# A nanobody interface with the regulatory protein VirG

The target is the regulatory protein VirG from Hyphomicrobiales, possibly a single domain of it: MALEAAGEEIIGFEDWKLNLSRRQLLDPEGVEVELTTGEFDMLTTFARHAGRVLTRDVLMELTRGRNLEAFDRTIDAQIVRLRRKIETDPKKPQFIKAVRGVGYVFTAKLD

The starting binder is a 126-residue nanobody (VHH): EVQLVESGGGLVQAGDSLRLSCTASGRIFSNAQYAWFRQAPGKEREFVSVIQEDPSLPDYADSVRGRFSISADSAKNTVYLQMNSLKPEDTAVYYCAVIGHEPSPGGGSLYIRFHWGQGTQVTVSS

Predicted complex (target, then binder):
Amino acid sequence: MALEAAGEEIIGFEDWKLNLSRRQLLDPEGVEVELTTGEFDMLTTFARHAGRVLTRDVLMELTRGRNLEAFDRTIDAQIVRLRRKIETDPKKPQFIKAVRGVGYVFTAKLD
Amino acid sequence: EVQLVESGGGLVQAGDSLRLSCTASGRIFSNAQYAWFRQAPGKEREFVSVIQEDPSLPDYADSVRGRFSISADSAKNTVYLQMNSLKPEDTAVYYCAVIGHEPSPGGGSLYIRFHWGQGTQVTVSS
């Protein structure tokens, strides 16, 4: 486990940089992608559990419901919003994939 | 290369309980998830339950929530499904699964792979 005392806690995946200390996401070109609090928390949850299939109820528990928008209270809707910001083609996602009948999995390779 | 052996199936009456076991052998992934699926005659295989360890976070399909309980014993590489208040609709072949991930060659995206047991029959008569 990396020590945080010397700097920022950063999760890298496929040249993206998710900076937990600054709550900031940079794309592969180093350009900031603006995330709501809920989107950031959900992406952080996925990145910390890369490769594991997370059911909707488990996603709710791990985020404690904080990532839901006031008018959009479902995990599925939050996934759609996040995909639009991080997937090249949200209709053919490469990072956040559905596992039919079970839930979602983050398949991006961590750096 | 992981091998899964289910046991504990059988014929019971509605309202009875059964406990299924699934023991994994061979290559055991340190980050693997265990799951139960089932397949009734003429239907697609459907999700029943999954457990993630560390932390232990079990979950269930809505049709079995409150009646079934999944647990794991990592020291024995074994997962269990306690099935209470069984109904005829629970009749199916029950499959244990291990869900693992493997790095792609050359360092690309992760590949998610299901490993399946041969199944154990559960039949619930009215």
């Amino acid at each position: 486990m990396a020590l945080e005392a010397a700097g920022e806690e950063i999760i890298g995946f496929e040249d993206w940089k998710l900076n937990l200390s600054r709550r900031q996401l940079l794309d592969p070109e180093g350009v900031e992608v603006e995330l709501t609090t809920g989107e950031f928390d959900m992406l952080t949850t996925f990145a910390r559990h890369a490769g594991r299939v997370l059911t909707r109820d488990v996603l709710m528990e791990l985020t404690r419901g904080r990532n839901l928008e006031a008018f959009d209270r479902t995990i599925d809707a939050q996934i759609v919003r996040l995909r639009r910001k991080i997937e090249t083609d949200p209709k053919k996602p490469q990072f956040i994939k559905a596992v039919r009948g079970v839930g979602y999995v983050f398949t991006a390779k961590l750096d | 290369e992981v091998q899964l052996v289910e046991s504990g199936g059988g014929l019971v009456q509605a309202g009875d309980s059964l406990r299924l076991s699934c023991t994994a052998s061979g290559r055991i992934f340190s980050n693997a998830q265990y799951a139960w699926f089932r397949q009734a005659p003429g239907k697609e295989r459907e999700f029943v339950s999954v457990i993630q360890e560390d932390p232990s976070l079990p979950d269930y399909a809505d049709s079995v929530r409150g009646r079934f309980s999944i647990s794991a014993d990592s020291a024995k590489n074994t997962v269990y499904l306690q099935m209470n208040s069984l109904k005829p609709e629970d009749t199916a072949v029950y499959y244990c699964a291990v869900i693992g991930h493997e790095p792609s060659p050359g360092g690309g995206s992760l590949y998610i792979r299901f490993h399946w047991g041969q199944g154990t029959q559960v039949t619930v008569s009215s």

Residues are numbered sequentially along each chain, not by an antibody scheme. All structures and binding effects here are model predictions, not experimental results.

The site on VirG takes in a loop from Ala50 to Thr55, helical residues including Asp57, Val58 and Leu62, and a stretch of strands and loops from Val99 to Lys109. The nanobody meets it with all three complementarity-determining regions (CDRs) and part of its framework. Each variant is built on and compared with the reference, the best design so far, which at first is the starting sequence.

## CDR3 and CDR2 along the site

The first variant combines Glu53 to Tyr in CDR2 with Gly107 to Arg and Ile112 to Asp in CDR3. The backbone of Glu53 hydrogen-bonds to VirG's Arg52, Gly107 grazes VirG's Lys109, and Ile112 rests against VirG's Gly51, Val105 and Thr107. The predicted effect is negative, and the reference is kept. The model cannot place this variant reliably. A carboxylate in isoleucine's largely nonpolar surroundings could be costly, as could an arginine near a lysine, but the substitutions cannot be judged separately.

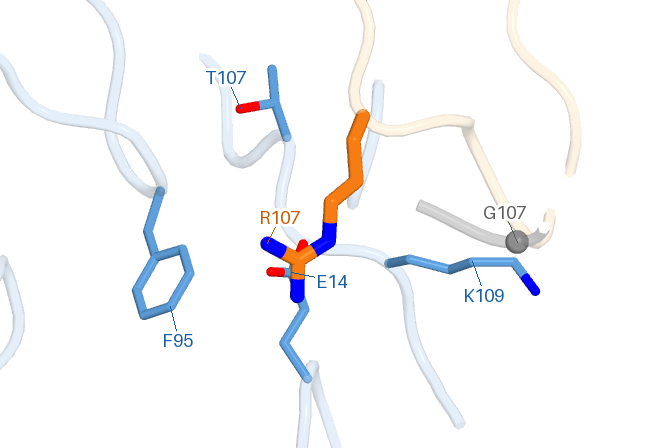
Gly107 to Arg, laid onto the reference pose, with the old side chain in gray, the new one in orange and VirG's Glu14, Phe95, Thr107 and Lys109 in blue. Dashes in these pictures mark polar contacts in a single prediction; the text follows the consensus of the predictions, so the two can differ.

Leu110 to Tyr alters a CDR3 residue that lies against VirG's Ala50 and Thr107 and forms a main-chain hydrogen bond with the latter. The modelled interface is essentially unchanged, so Leu110 stays. Tyrosine keeps the hydrogen bond and reaches VirG's Lys109, but gives up the leucine's packing, while binder Leu57 loses touch with VirG's Leu62. The gains and losses appear to cancel.

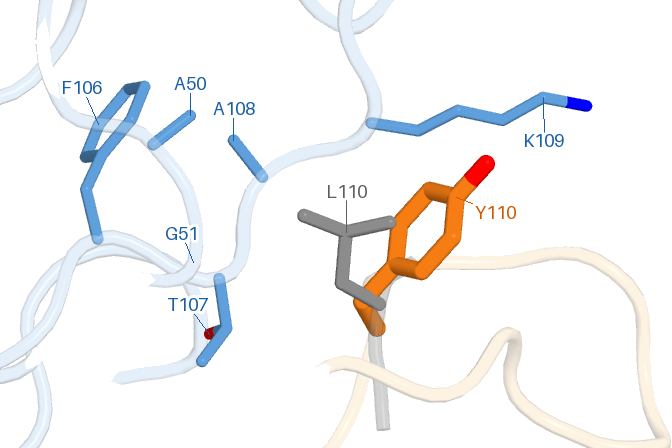
Leu110 to Tyr, shown with VirG's Ala50, Gly51 and Phe106 through Lys109.

Further along CDR3, Phe114 to Lys replaces a ring that sits on VirG's Val99. By the model, this variant is far less likely to bind, and it is dropped. No dependable pose emerges. Lysine probably fails to supply the flat, nonpolar face that covers the valine, and its charge would have to shed water to sit there.

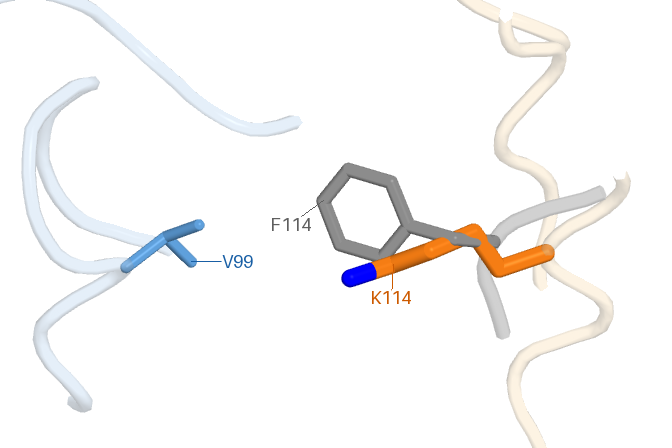
Phe114 to Lys, laid onto the reference pose beside VirG's Val99.

In CDR2, Leu57 to Glu changes the residue that contacts Val58 and Leu62 on a VirG helix. The substitution is expected to hurt badly, and the leucine is retained. The position of the nanobody becomes uncertain. A likely reason is that a carboxylate is a poor partner for aliphatic side chains, and VirG's nearby Glu61 may repel it as well.

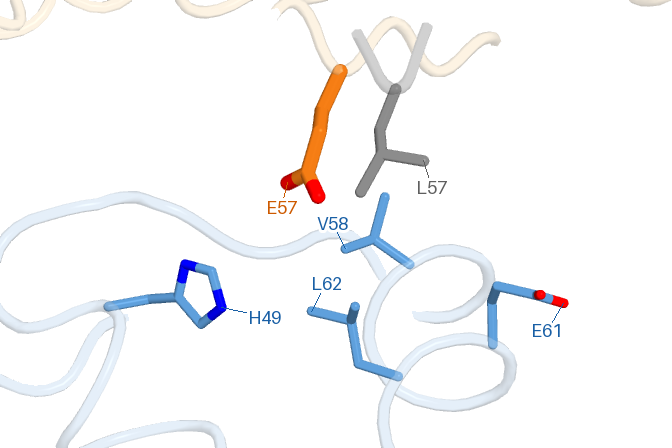
Leu57 to Glu, shown with VirG's His49, Val58, Glu61 and Leu62.

Phe114 to Tyr adds a hydroxyl to the ring that covers VirG's Val99. The modelled interface deteriorates sharply, and the reference stands. With no trustworthy pose, the cause can only be inferred: the hydroxyl may lack room or a hydrogen-bonding partner. Together with the lysine result, this suggests that aromaticity is not enough and that the position favors a wholly nonpolar side chain.

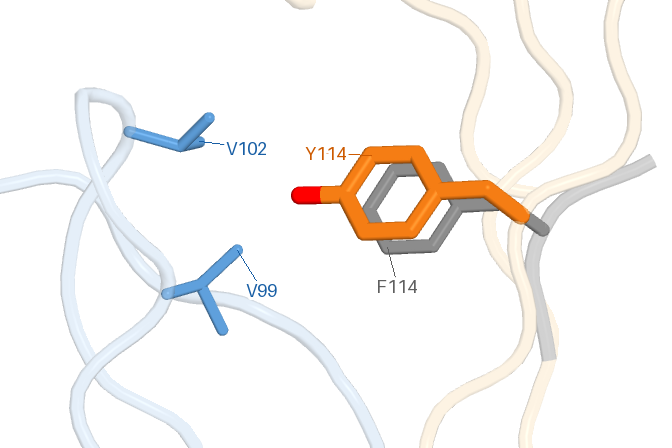
Phe114 to Tyr, shown with VirG's Val99 and Val102.

Another variant joins Gln52 to Gly and Leu57 to Phe in CDR2 with Ile112 to Val in CDR3. Gln52 hydrogen-bonds to VirG's His49 and leans on its Arg52. Leu57 meets the target's Val58 and Leu62, and Ile112 its Gly51, Val105 and Thr107. The predicted effect is strongly negative, and none of these is carried forward. The model finds no convincing arrangement for the complex. Removing a polar side chain, enlarging one nonpolar residue and trimming another could each spoil the fit, and their shares are unknown.

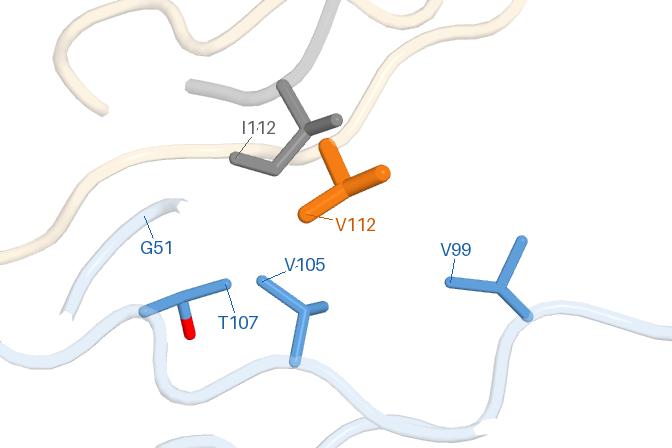
Ile112 to Val, shown with VirG's Gly51, Val99, Val105 and Thr107.

## The Lys109 end of the site and the Gly51 loop

Gly108 to Lys puts a side chain on a CDR3 residue that only brushes VirG's Lys109. This is expected to help, and the variant becomes the reference. Lys108 forms a main-chain hydrogen bond with VirG's Lys109. Elsewhere, the backbone of binder Asp54 gains a hydrogen bond to VirG's Arg52, while binder Ser109 loses its bond to VirG's Glu14. Because the new bond at position 108 uses the backbone, the benefit may come from restraining a flexible loop more than from adding a charge.

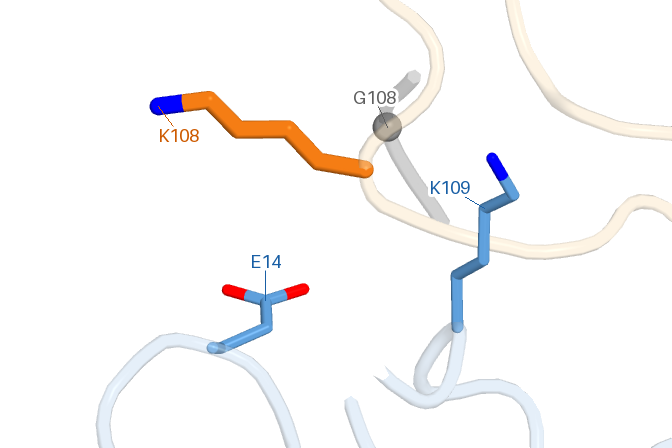
Gly108 to Lys, shown with VirG's Glu14 and Lys109.

Asn31 to Ile in CDR1 is tested together with His101 to Ala and Tyr111 to Glu in CDR3. In the current reference, Asn31 lies against VirG's Arg52 and hydrogen-bonds to it, His101 touches VirG's Gly51 and bonds to its backbone, and Tyr111 has no consistent target contact. The modelled interface improves, and all three substitutions enter the reference. Ala101 still touches VirG's Gly51, neither Ile31 nor Glu111 holds a steady contact, and binder Leu110 gains packing against VirG's Ala50. Since hydrogen bonds are lost, the contacts do not readily explain the gain, and no single substitution can be credited.

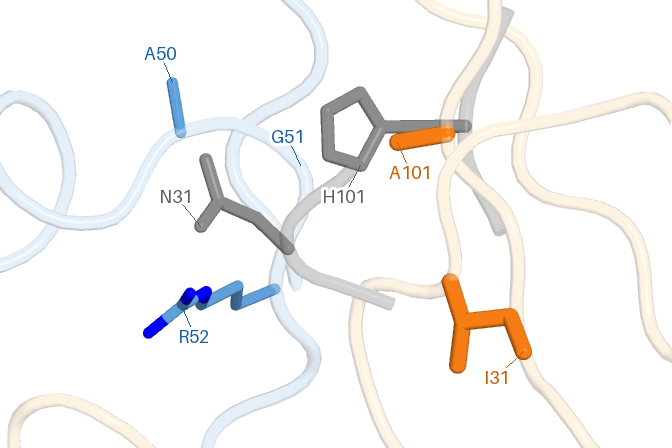
His101 to Ala and Asn31 to Ile, shown with VirG's Ala50, Gly51 and Arg52.

Leu110 to Thr shortens the side chain lying on VirG's Ala50 and Thr107, at the residue whose backbone bonds to the latter. The variant is less likely to bind, by the model, and is set aside. Threonine keeps both the bond and the packing with VirG's Thr107 but no longer reaches Ala50. Binder Lys108 also loses its main-chain bond, and binder Ile112 comes away from VirG's Gly51. A small polar residue seems to leave this part of CDR3 less well seated.

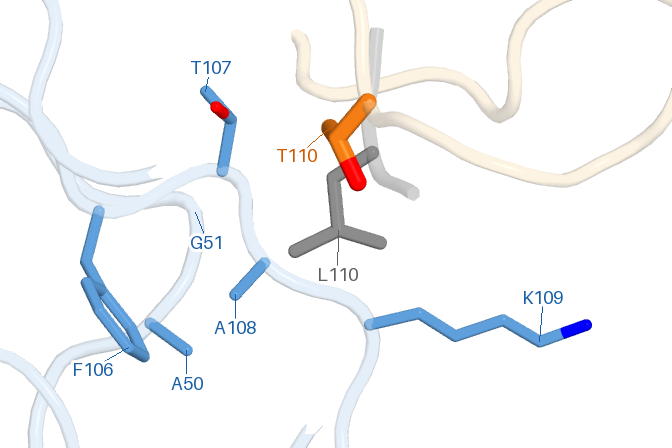
Leu110 to Thr, shown with VirG's Ala50, Gly51 and Phe106 through Lys109.

Ile99 to Trp enlarges a CDR3 residue that now makes only glancing contact with VirG's Val53. The substitution is expected to hurt, so Ile99 remains. The indole does settle against VirG's Val53 and Val102. However, binder Glu53 and Lys108 lose their backbone hydrogen bonds to the target, and binder Leu110 leaves VirG's Ala50. The bulky ring probably makes its own contacts at the cost of shifting the surrounding loops.

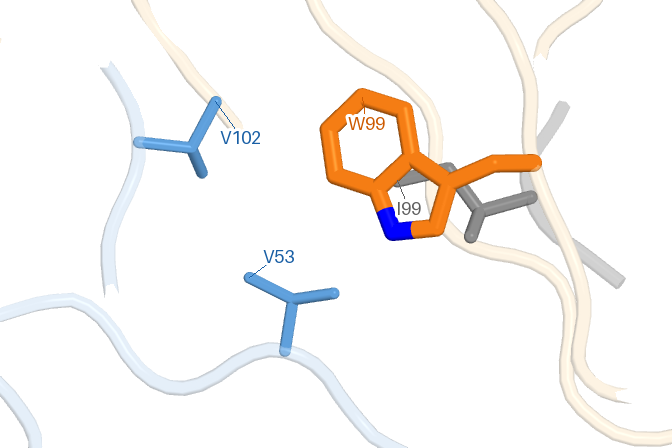
Ile99 to Trp, shown with VirG's Val53 and Val102.

## CDR2 and the helix from Asp57 to Leu62

Asp59 to Arg reverses a charge in CDR2. The aspartate hydrogen-bonds to VirG's Thr55, contacts Thr55 and Val58, and sits near the like-charged Asp57 of the target. The predicted effect is negative, and the reference is unchanged. Arginine forms salt bridges with VirG's Asp57 and Glu61 and keeps touching Val58. Binder Ile31 picks up VirG's Gly51, and binder Asp62 is no longer close to VirG's Asp57. Yet the hydrogen bond to Thr55 is gone, as is the one from binder Glu53 to VirG's Arg52. A short, well-placed hydrogen bond may be worth more here than better charge matching.

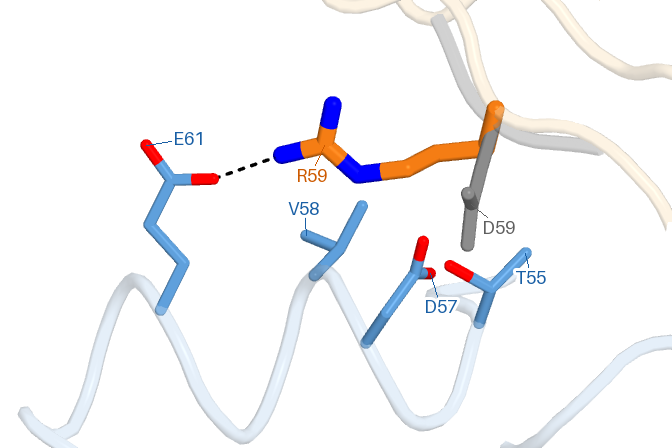
Asp59 to Arg, shown with VirG's Thr55, Asp57, Val58 and Glu61.

Leu57 to Met puts an unbranched side chain in place of the one touching VirG's Val58 and Leu62. By the model, the variant is about as likely to bind as the reference, which is kept. Methionine retains the Leu62 contact but not the one with Val58. Set beside the glutamate result, this suggests that nonpolar character matters more than leucine's exact shape.

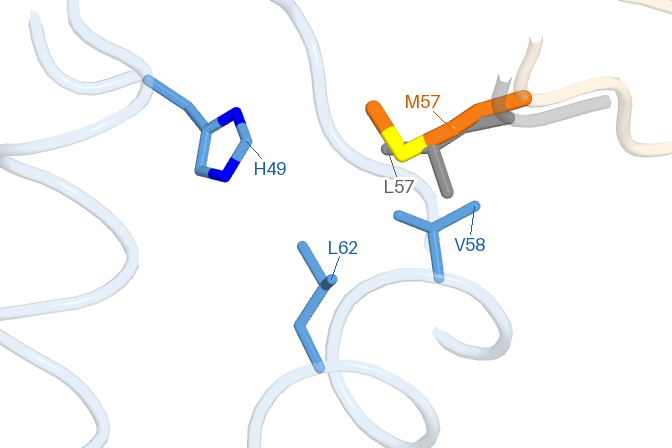
Leu57 to Met, shown with VirG's His49, Val58 and Leu62.

The next variant spans all three CDRs, with Gln33 to Leu, Asp59 to Tyr and Ser109 to Tyr. Gln33 lies against VirG's Arg52 and Val53 and hydrogen-bonds to the Val53 backbone. Asp59 bonds to VirG's Thr55 and touches its Val58, while Ser109 skims its Glu14, Thr107 and Lys109. The modelled interface deteriorates severely, and the variant is discarded. It has no reliable pose. Leucine cannot make the glutamine's side-chain hydrogen bond, and tyrosine is unlikely to reproduce the aspartate's, but any of the substitutions could be responsible.

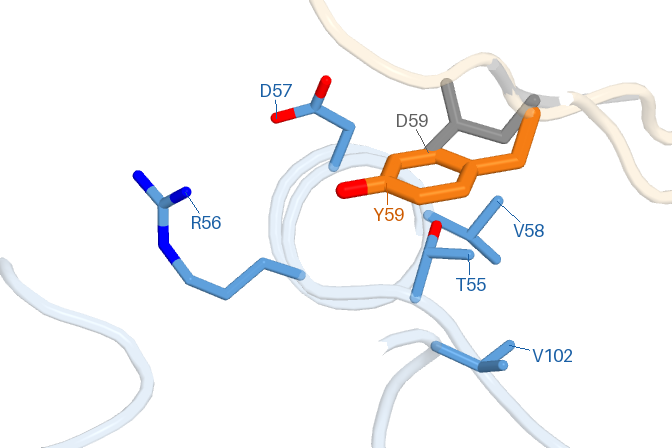
Asp59 to Tyr, laid onto the reference pose with VirG's Thr55, Arg56, Asp57, Val58 and Val102.

## The middle of CDR3

Leu110 to Tyr is now tried in the reference that carries Ile31, Ala101, Lys108 and Glu111. As before, the leucine contacts VirG's Ala50 and Thr107 and shares a main-chain hydrogen bond with Thr107. Here the predicted effect is positive, and Tyr110 joins the reference. The tyrosine keeps that bond and spreads across VirG's Ala50, Gly51, Thr107, Ala108 and Lys109. Binder Lys108 also gains contact with VirG's Glu14, and binder Ile31 with VirG's Gly51. The same substitution was neutral in the starting design, so the intervening changes probably position the loop to make fuller use of the ring.

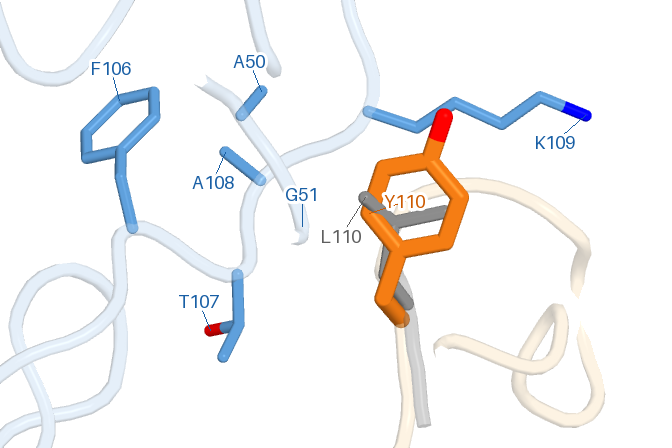
Leu110 to Tyr, shown with VirG's Ala50, Gly51 and Phe106 through Lys109.

Pro105 to Glu changes a CDR3 residue with no lasting target contact. The predicted effect is neutral, and the proline stays. Glutamate makes no lasting contact either, so the position probably lies outside the interface.

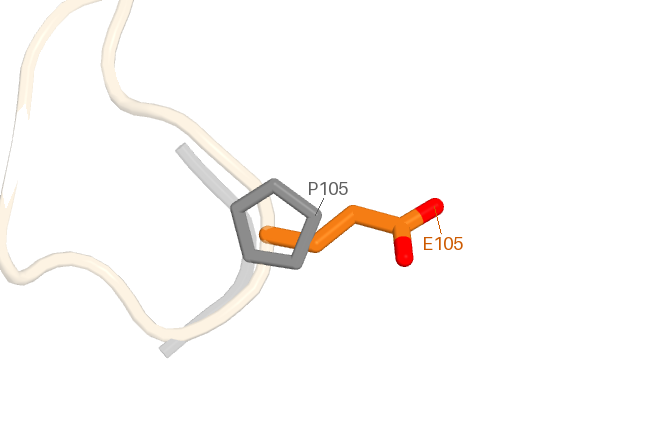
Pro105 to Glu, with no VirG residue close enough to be drawn.

Tyr110 to Gln replaces the ring that covers VirG's Ala50, Gly51 and Thr107 through Lys109. The variant is much less likely to bind, by the model, and Tyr110 is retained. Glutamine preserves only the packing and main-chain bond with VirG's Thr107. Every residue tried at position 110 makes that bond, so the differences likely lie in the side chain. Leucine and tyrosine offer a broad nonpolar surface that threonine and glutamine lack.

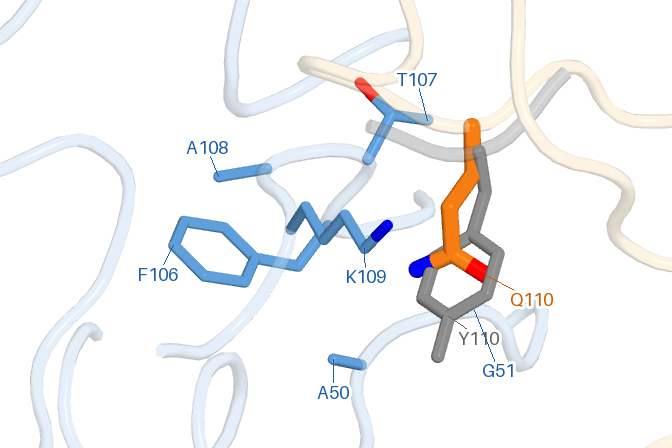
Tyr110 to Gln, shown with VirG's Ala50, Gly51 and Phe106 through Lys109.

## The margins of CDR2

Val50 to Leu lengthens a residue in marginal contact with VirG's Thr55. It is expected neither to help nor to hurt, and is not adopted. Leucine only grazes VirG's Val53, Thr55 and Val102. Binder Gln52 gains contact with VirG's Val58 and binder Glu53 forms a salt bridge with VirG's Arg52, while binder Tyr110 loses VirG's Ala108. These shifts seem to bring no net advantage.

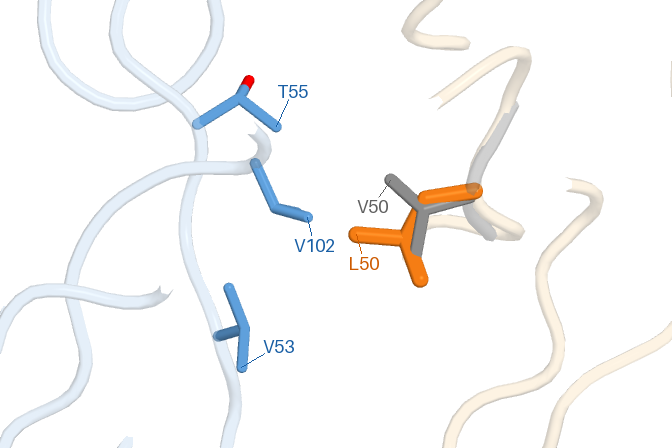
Val50 to Leu, shown with VirG's Val53, Thr55 and Val102.

Pro58 to Ile alters a residue that does not consistently touch the target. The modelled interface holds about level, and the reference remains. Isoleucine just reaches VirG's Val58, and the backbone of binder Asp54 gains a hydrogen bond to VirG's Arg52. The side chain is probably too peripheral to matter much.

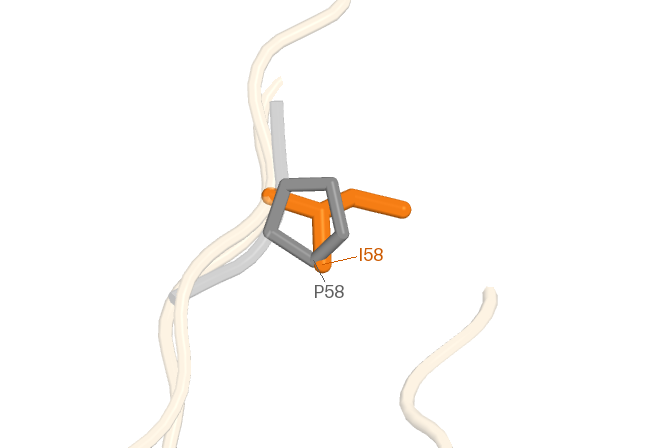
Pro58 to Ile, with no VirG residue close enough to be drawn.

## The interface as a whole

The best design overall carries Asn31 to Ile, His101 to Ala, Gly108 to Lys, Leu110 to Tyr and Tyr111 to Glu. By the model, it is far more likely to bind than the starting nanobody, although confidence in its interface is only moderate.

Its sequence is: EVQLVESGGGLVQAGDSLRLSCTASGRIFSIAQYAWFRQAPGKEREFVSVIQEDPSLPDYADSVRGRFSISADSAKNTVYLQMNSLKPEDTAVYYCAVIGAEPSPGGKSYEIRFHWGQGTQVTVSS

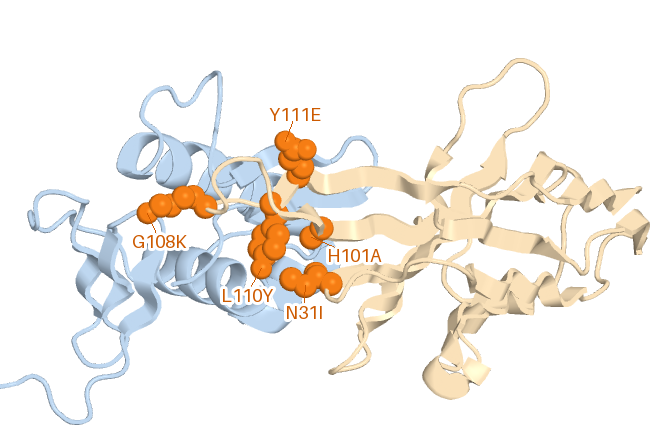
The final complex, with VirG in pale blue, the nanobody in pale orange and the side chains that differ from the start as orange spheres.

The predictions favor a binder that covers VirG's nonpolar patches with well-fitted side chains. The clearest preferences are phenylalanine at binder position 114 over the target's Val99, leucine or methionine at 57 against its Leu62, and a large residue with a nonpolar face at 110. Tyrosine does best there once the other adopted substitutions are present. Binder Ile112 on VirG's Gly51 and Val105, and framework Phe37 and Phe47 on VirG's Val102, complete this surface, though none is tested alone.

Among polar contacts, the predictions favor main-chain pairing of binder positions 108 and 110 with VirG's Lys109 and Thr107, with lysine preferred to glycine at 108. They also favor keeping binder Asp59 bonded to VirG's Thr55, despite the like charge nearby. Binder Gln33 holds the backbone of VirG's Val53, and framework Glu44 and Arg65 form salt bridges with VirG's Arg100 and Asp57, but their individual worth is not established.

The changes to avoid, by the model, are a charge or hydroxyl at binder position 114, an acid at 57, smaller polar residues at 110, tryptophan at 99 and charge reversal at 59. Positions 50, 58 and 105 tolerate the substitutions tried. Added contacts are not favored when they come at the cost of the hydrogen bonds that seat the loops.